User: The target is bacterial general stress protein 18: MKLQGKKIAIMLDQQYQELEVWYPYYRLKEEGADLALVGPQAGATYGSKLGYPCVSTAAARDVDGGDFDAVLVPGGWCPDFMRRDESMIRFIRQAAEADVVLAAICHGGWMLCCTDALRGKRATSFLAIRHDMMNAGCDWVDRECVVDGKLITARKPDDLPAWTRAIIDALA
The starting minibinder, 72 residues long, is: MKYTKLELLEMFENPETANKANEYMRNVSKTLETALELRDYYFQYAEDHGSSEAAFLAEEALEVAREKFGYQ

Backbone model:
């Protein structure tokens, strides 16, 4: 399996986009990766936009973002709740500082804006947050998936196959 | 309607009630007209107040119109 022994965190909060969590979760698990669902609290239930429950496996305050091979940020509204929480901000900053693979899709780019990881990089996101991304220092482009070093970004659920393929390629 | 459009927005802004607000908005949208009225209200509110939450809810209402009622 291409990702045997890789540790991947998916950040989680209320109002997550269900496909942007569950598609990469199972696709990466199929490749042998170990997945953590990292939220503000461990063992807590977070609801998707459509009400589907997801139980966190770790609290951000209890883990170091730099100890993962990749950190994934899904969209929906959940990144706005994440960026209010100092433990979630610290977690992604740790990952950025350790130069792990950072992957964001849709509104997930808001969490990248909490780090220095966007400075001087090409990136994409859901269209509505493009100016936040540019103000955080990226060259924003409208493409389904943008890979710039260890930064991997996408726009919306239809981009999930390309985004997840790029994550696998970066970690394999 | 159990909640006003402003009350729904306030509930959505709070992570403890956001899921309930979104569920209610989807269930109250029984017609294309209702979904578009919500979209128009939240687009206007977002423009008047600079509210990212209202802009997001307007997009959600538009998505309901497209997915449930075939809006183009």
């Amino acid at each position: 399996m291409k990702l045997q022994g890789k540790k991947i965190a998916i950040m989680l909060d209320q109002q997550y986009q269900e496909l942007e969590v569950w598609y990469p979760y199972y696709r990466l698990k199929e490749e042998g990766a170990d997945l953590a669902l990292v939220g503000p609290q461990a063992g807590a239930t977070y609801g998707s936009k459509l009400g589907y429950p997801c139980v966190s496996t770790a609290a951000a305050r209890d883990v170091d973002g730099g100890d993962f091979d990749a950190v994934l940020v899904p969209g929906g509204w959940c990144p706005d709740f994440m960026r209010r929480d100092e433990s979630m901000i610290r977690f992604i900053r740790q990952a950025a500082e350790a130069d792990v693979v950072l992957a964001a899709i849709c509104h997930g780019g808001w969490m990248l804006c909490c780090t220095d990881a966007l400075r001087g990089k090409r990136a994409t996101s859901f269209l509505a947050i493009r100016h936040d991304m540019m103000n955080a220092g990226c060259d924003w482009v409208d493409r389904e998936c943008v890979v710039d070093g260890k930064l991997i970004t996408a726009r919306k659920p239809d981009d999930l196959p390309a985004w997840t393929r790029a994550i696998i390629d970066a970690l394999a | 309607m159990k909640y006003t459009k402003l009350e729904l927005l306030e509930m959505f802004e709070n992570p403890e009630t956001a899921n309930k607000a979104n569920e209610y908005m989807r269930n109250v949208s029984k017609t294309l007209e209702t979904a578009l009225e919500l979209r128009d209200y939240y687009f206007q509110y977002a423009e008047d107040h600079g509210s990212s939450e209202a802009a997001f809810l307007a997009e959600e209402a538009l998505e309901v119109a497209r997915e449930k009622f075939g809006y183009q």
Where do they meet?

Reply: The site includes the target's loop residues Q14, Q15, K49 and L50 and its helical residues W77, F81, R84 and H107. The binder faces them with helices 1, 2 and 4 and the loop after helix 1. Every structure and binding outcome here is computed rather than measured.

User: Binder E16 sits in that loop, with no stable target contact. What happens to binding in the E16A mutant?

Reply: It likely goes down, so the starting design remains the baseline. The mutant has no reliable pose, and the contacts don't explain the decline.

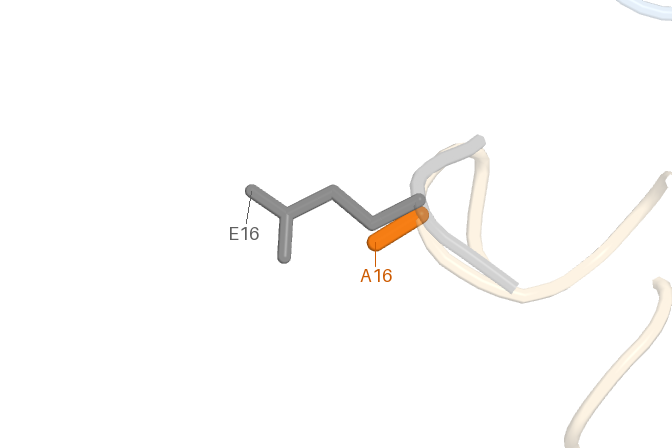
E16A, with the old side chain gray and the new one orange; target residues, blue in other close-ups, are too distant to be drawn. In every panel, a dashed line is a polar contact in that particular model; only those that persist from model to model count as bonds in the text.

User: Binder N19, in helix 2, hydrogen-bonds to target Q14 and Q15 and rests against G47. Sum up the consequence of N19A.

Reply: A large predicted decline. The binder can no longer be placed with confidence. Alanine has no side-chain amide, so the likely cost is the hydrogen bonding to both glutamines.

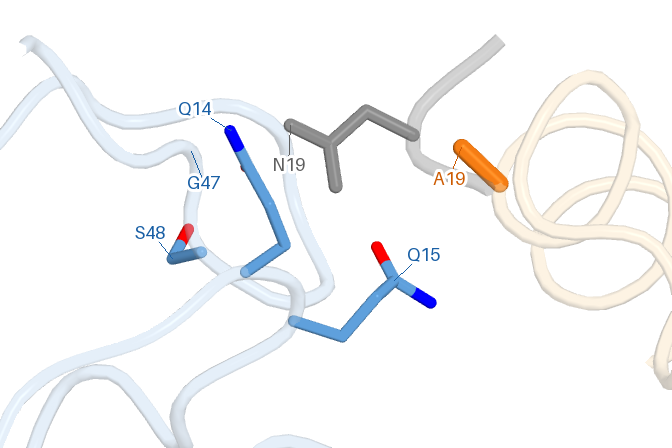
N19A beside target Q14, Q15, G47 and S48.

User: Binder A18, also in helix 2, touches target F81. Is the A18P mutant a better binder than the baseline?

Reply: No, it is predicted to be far poorer, with no dependable pose. Proline lacks a backbone NH and restricts the chain, which may distort this helix where it meets F81.

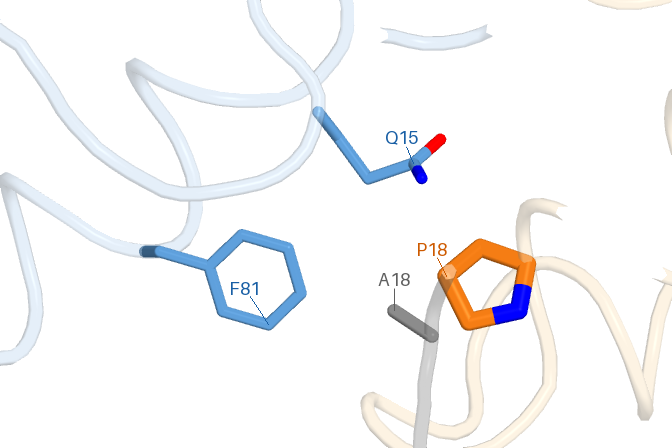
A18P with target Q15 and F81.

User: Binder P15 lies against target F81 from the loop. What does P15V do to binding?

Reply: It likely falls sharply. The mutant's placement is uncertain. Valine is also nonpolar, so the loss may come from giving up the proline ring that shapes the loop against F81.

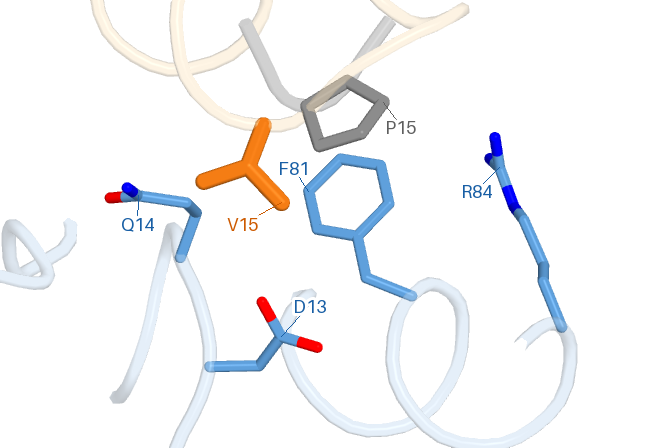
P15V laid onto the baseline pose, with target D13, Q14, F81 and R84.

User: Binder E23, in helix 2, makes no lasting contact with the target. Describe the effect of E23L briefly.

Reply: A large predicted improvement. L23 packs against target L50 and G51. Elsewhere, binder N19 adds a hydrogen bond to the backbone of target Q15, and binder E60 now packs against target K49. Leucine probably suits this spot because it can cover a nonpolar patch, whereas burying glutamate's charge would be costly. E23L joins the baseline.

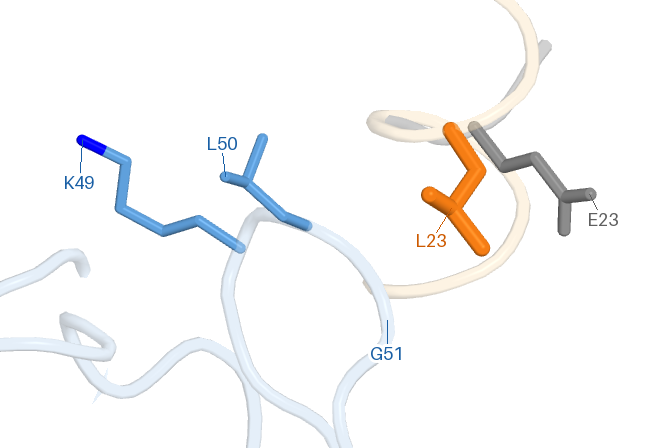
E23L beside target K49, L50 and G51.

User: Binder R26, further along helix 2, leans on target L50, close to the like charge of target K49. Does R26V bind better than the new baseline?

Reply: No, it is expected to bind much more weakly, and no clear pose emerges. Valine may be too short to reach L50 as arginine does, and it favors helices less. Either could outweigh any relief from charge repulsion.

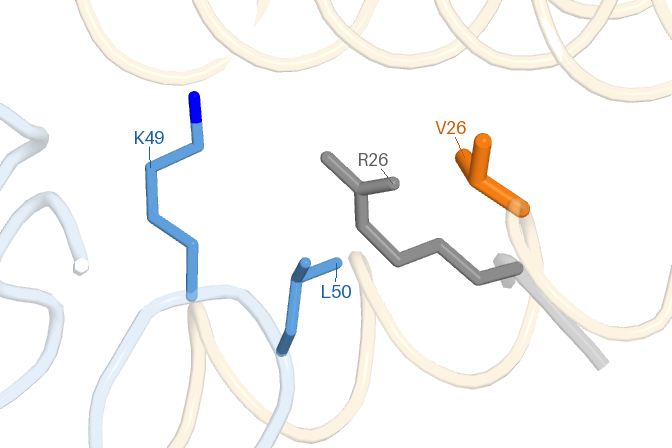
R26V superimposed on the baseline pose, with target K49 and L50.

User: Binder F12, in helix 1, packs against target Q15 and W77. What happens to binding with F12S?

Reply: It likely drops steeply. The modelled complex is too uncertain to read contacts from, but a small, polar serine presumably cannot replace the broad ring against W77.

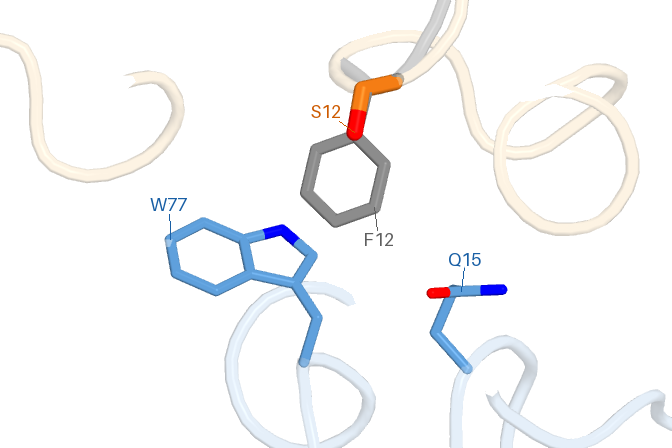
F12S laid onto the baseline pose, with target Q15 and W77.

User: Binder N22, in helix 2, both touches and hydrogen-bonds to target Q15. What is the short verdict on N22E?

Reply: A large predicted decline, with no trustworthy pose. Asparagine's amide can donate and accept hydrogen bonds, while the longer, charged glutamate side chain only accepts them, which probably spoils the fit with Q15.

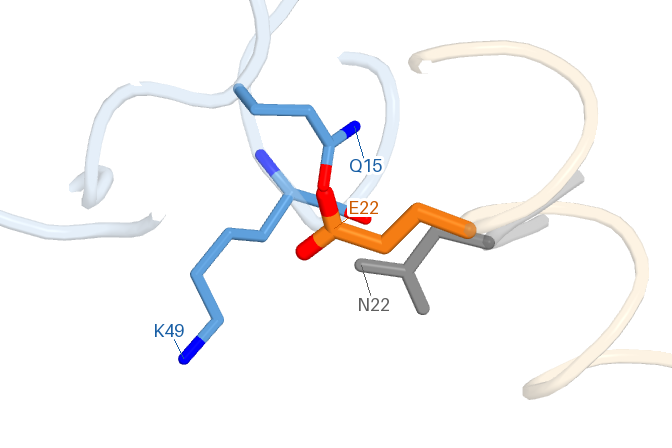
N22E overlaid on the baseline pose, with target Q15 and K49.

User: Binder F56, in helix 4, nestles among target K49, G76, W77 and H107. Is the F56V mutant the better binder?

Reply: No, it is predicted to be much poorer, and its position on the target is unresolved. Valine stays hydrophobic but is short and branched, which suggests that this spot needs the reach and flat face of the ring.

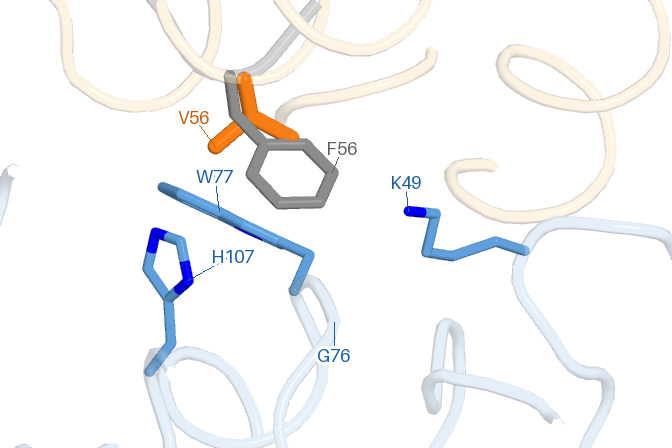
F56V laid onto the baseline pose, with target K49, G76, W77 and H107.

User: Binder S52, in helix 4, only grazes target W77. How does binding respond to S52A?

Reply: It likely stays put. Alanine brushes W77 just as lightly, so the serine hydroxyl seems to contribute little. The baseline keeps S52.

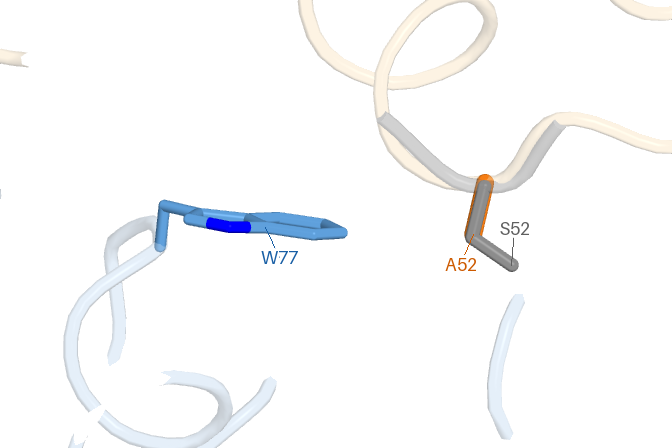
S52A next to target W77.

User: In the baseline, binder N19 hydrogen-bonds to target Q14 and Q15, including the Q15 backbone, and packs against Q14 and G47. Describe the consequence of N19Q.

Reply: A steep predicted decline. Q19 instead hydrogen-bonds to the backbone of target S48 and touches G51. Binder A18 gains contact with target Q15, but binder N22 loses its packing on Q15, and binder L23 loses target G51. One extra methylene apparently carries the amide away from its partners. Together with N19A, this suggests that both the amide and its reach matter.

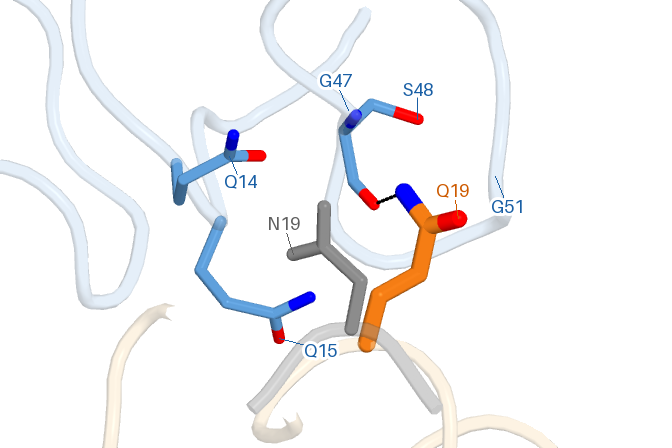
N19Q among target Q14, Q15, G47, S48 and G51.

User: Binder E53, in helix 4, lies against target W77, near the negative charge of target D80. Is E53A a better binder than the baseline?

Reply: Yes, it is predicted to bind better. A53 keeps the contact with W77, and binder S52 now settles against that ring too. Removing a carboxylate near D80 probably eases repulsion, and the small side chain may let the helix fit more snugly. E53A is carried forward alongside E23L.

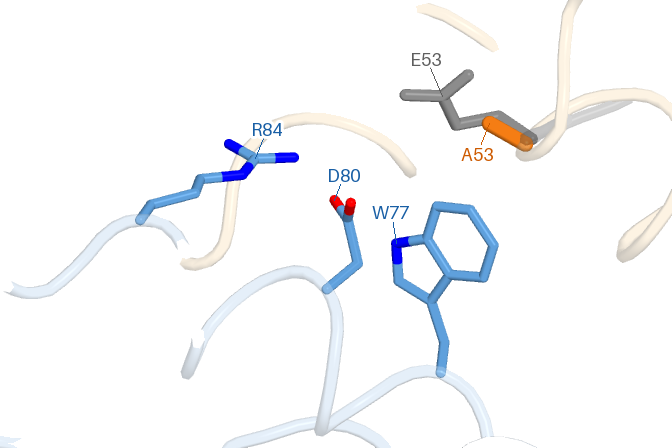
E53A with target W77, D80 and R84.

User: Binder F56 still contacts target K49, G76, W77 and H107 in this baseline. What happens to binding with F56Q?

Reply: It likely goes down a long way, and no convincing pose is found. Glutamine is longer than valine but polar and flexible. Since neither replaces phenylalanine, the position probably needs bulk and nonpolar surface together.

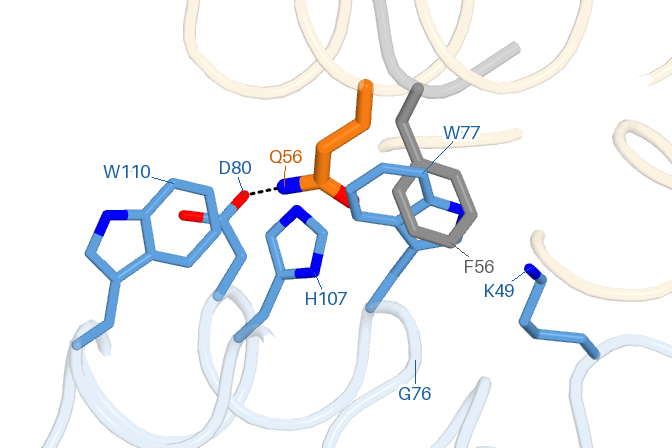
F56Q amid target K49, G76, W77, D80, H107 and W110.

User: Binder F12 still rests on target Q15 and W77. Sum up the effect of F12Q.

Reply: A large predicted decline. Q12 hydrogen-bonds to target Q15 but no longer packs against W77, and the binder shifts. Binder E13 loses its backbone hydrogen bond to target R84, and binder P15 and A18 leave target F81. Binder A18 now touches target Q15, and binder N19 meets target L50 and G51. As with serine, the likely problem is the missing ring, which seems to hold this end of the binder in place.

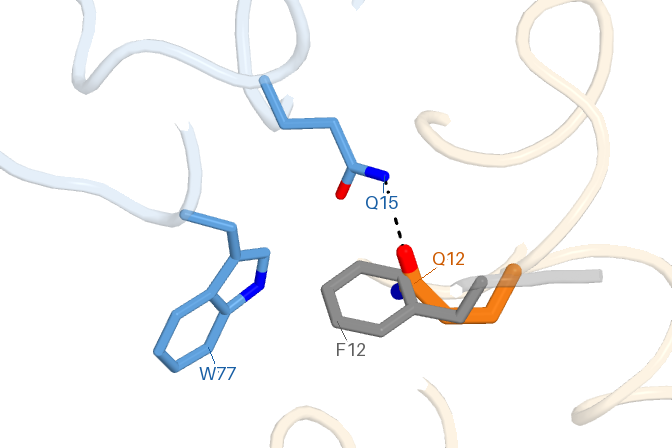
F12Q beside target Q15 and W77.

User: Binder A53 sits against target W77. Does the A53Y mutant bind better than the baseline?

Reply: No, its predicted binding is far poorer. Y53 packs against target W77 and D80 and hydrogen-bonds to D80 and R84, while binder N19 loses its packing on target Q14. These contacts alone don't explain so large a drop. The bulky ring may strain the fit elsewhere, which would agree with alanine also outperforming glutamate here. The baseline keeps A53.

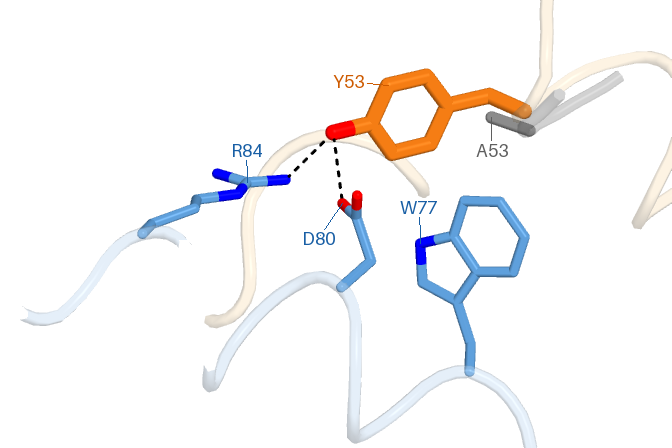
A53Y with target W77, D80 and R84.

User: Which design is best overall?

Reply: The one carrying E23L and E53A, which has a confidently modelled interface and is predicted to bind far better than the start: MKYTKLELLEMFENPETANKANLYMRNVSKTLETALELRDYYFQYAEDHGSSAAAFLAEEALEVAREKFGYQ

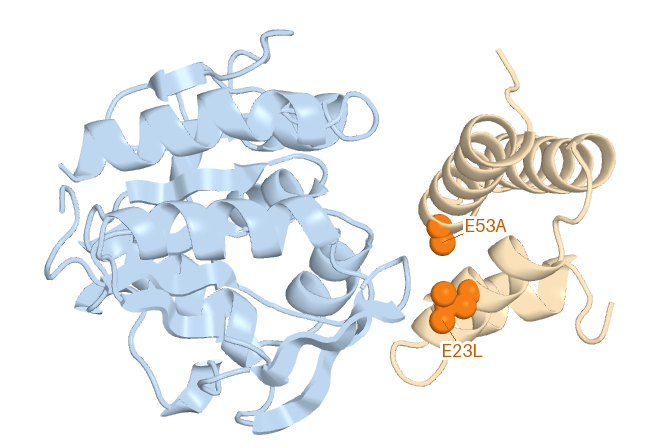
The final complex, with the target pale blue, the binder pale orange and the side chains changed by E23L and E53A as orange spheres.

User: What does this target want from a binder?

Reply: The predictions favor phenylalanine at binder positions 12 and 56, both against target W77, and leucine at 23 over target L50 and G51. They favor asparagine at binder 19, bonding to target Q14 and Q15, and at 22, bonding to Q15. Binder P15 and A18 suit target F81, and binder R26 suits target L50. At binder 53 they prefer a small, uncharged alanine, while 52 accepts serine or alanine. Binder E60 and E63 form modelled salt bridges with target K49, though no mutant tests their worth.

The predictions argue against replacing either phenylalanine with a smaller or polar residue, shortening or lengthening binder N19, and placing glutamate at 22, 23 or 53. They also disfavor valine at 15 or 26, alanine at 16, proline at 18 and tyrosine at 53. Overall, they favor close nonpolar packing around well-placed amides, and a new hydrogen bond is no guarantee of a better design.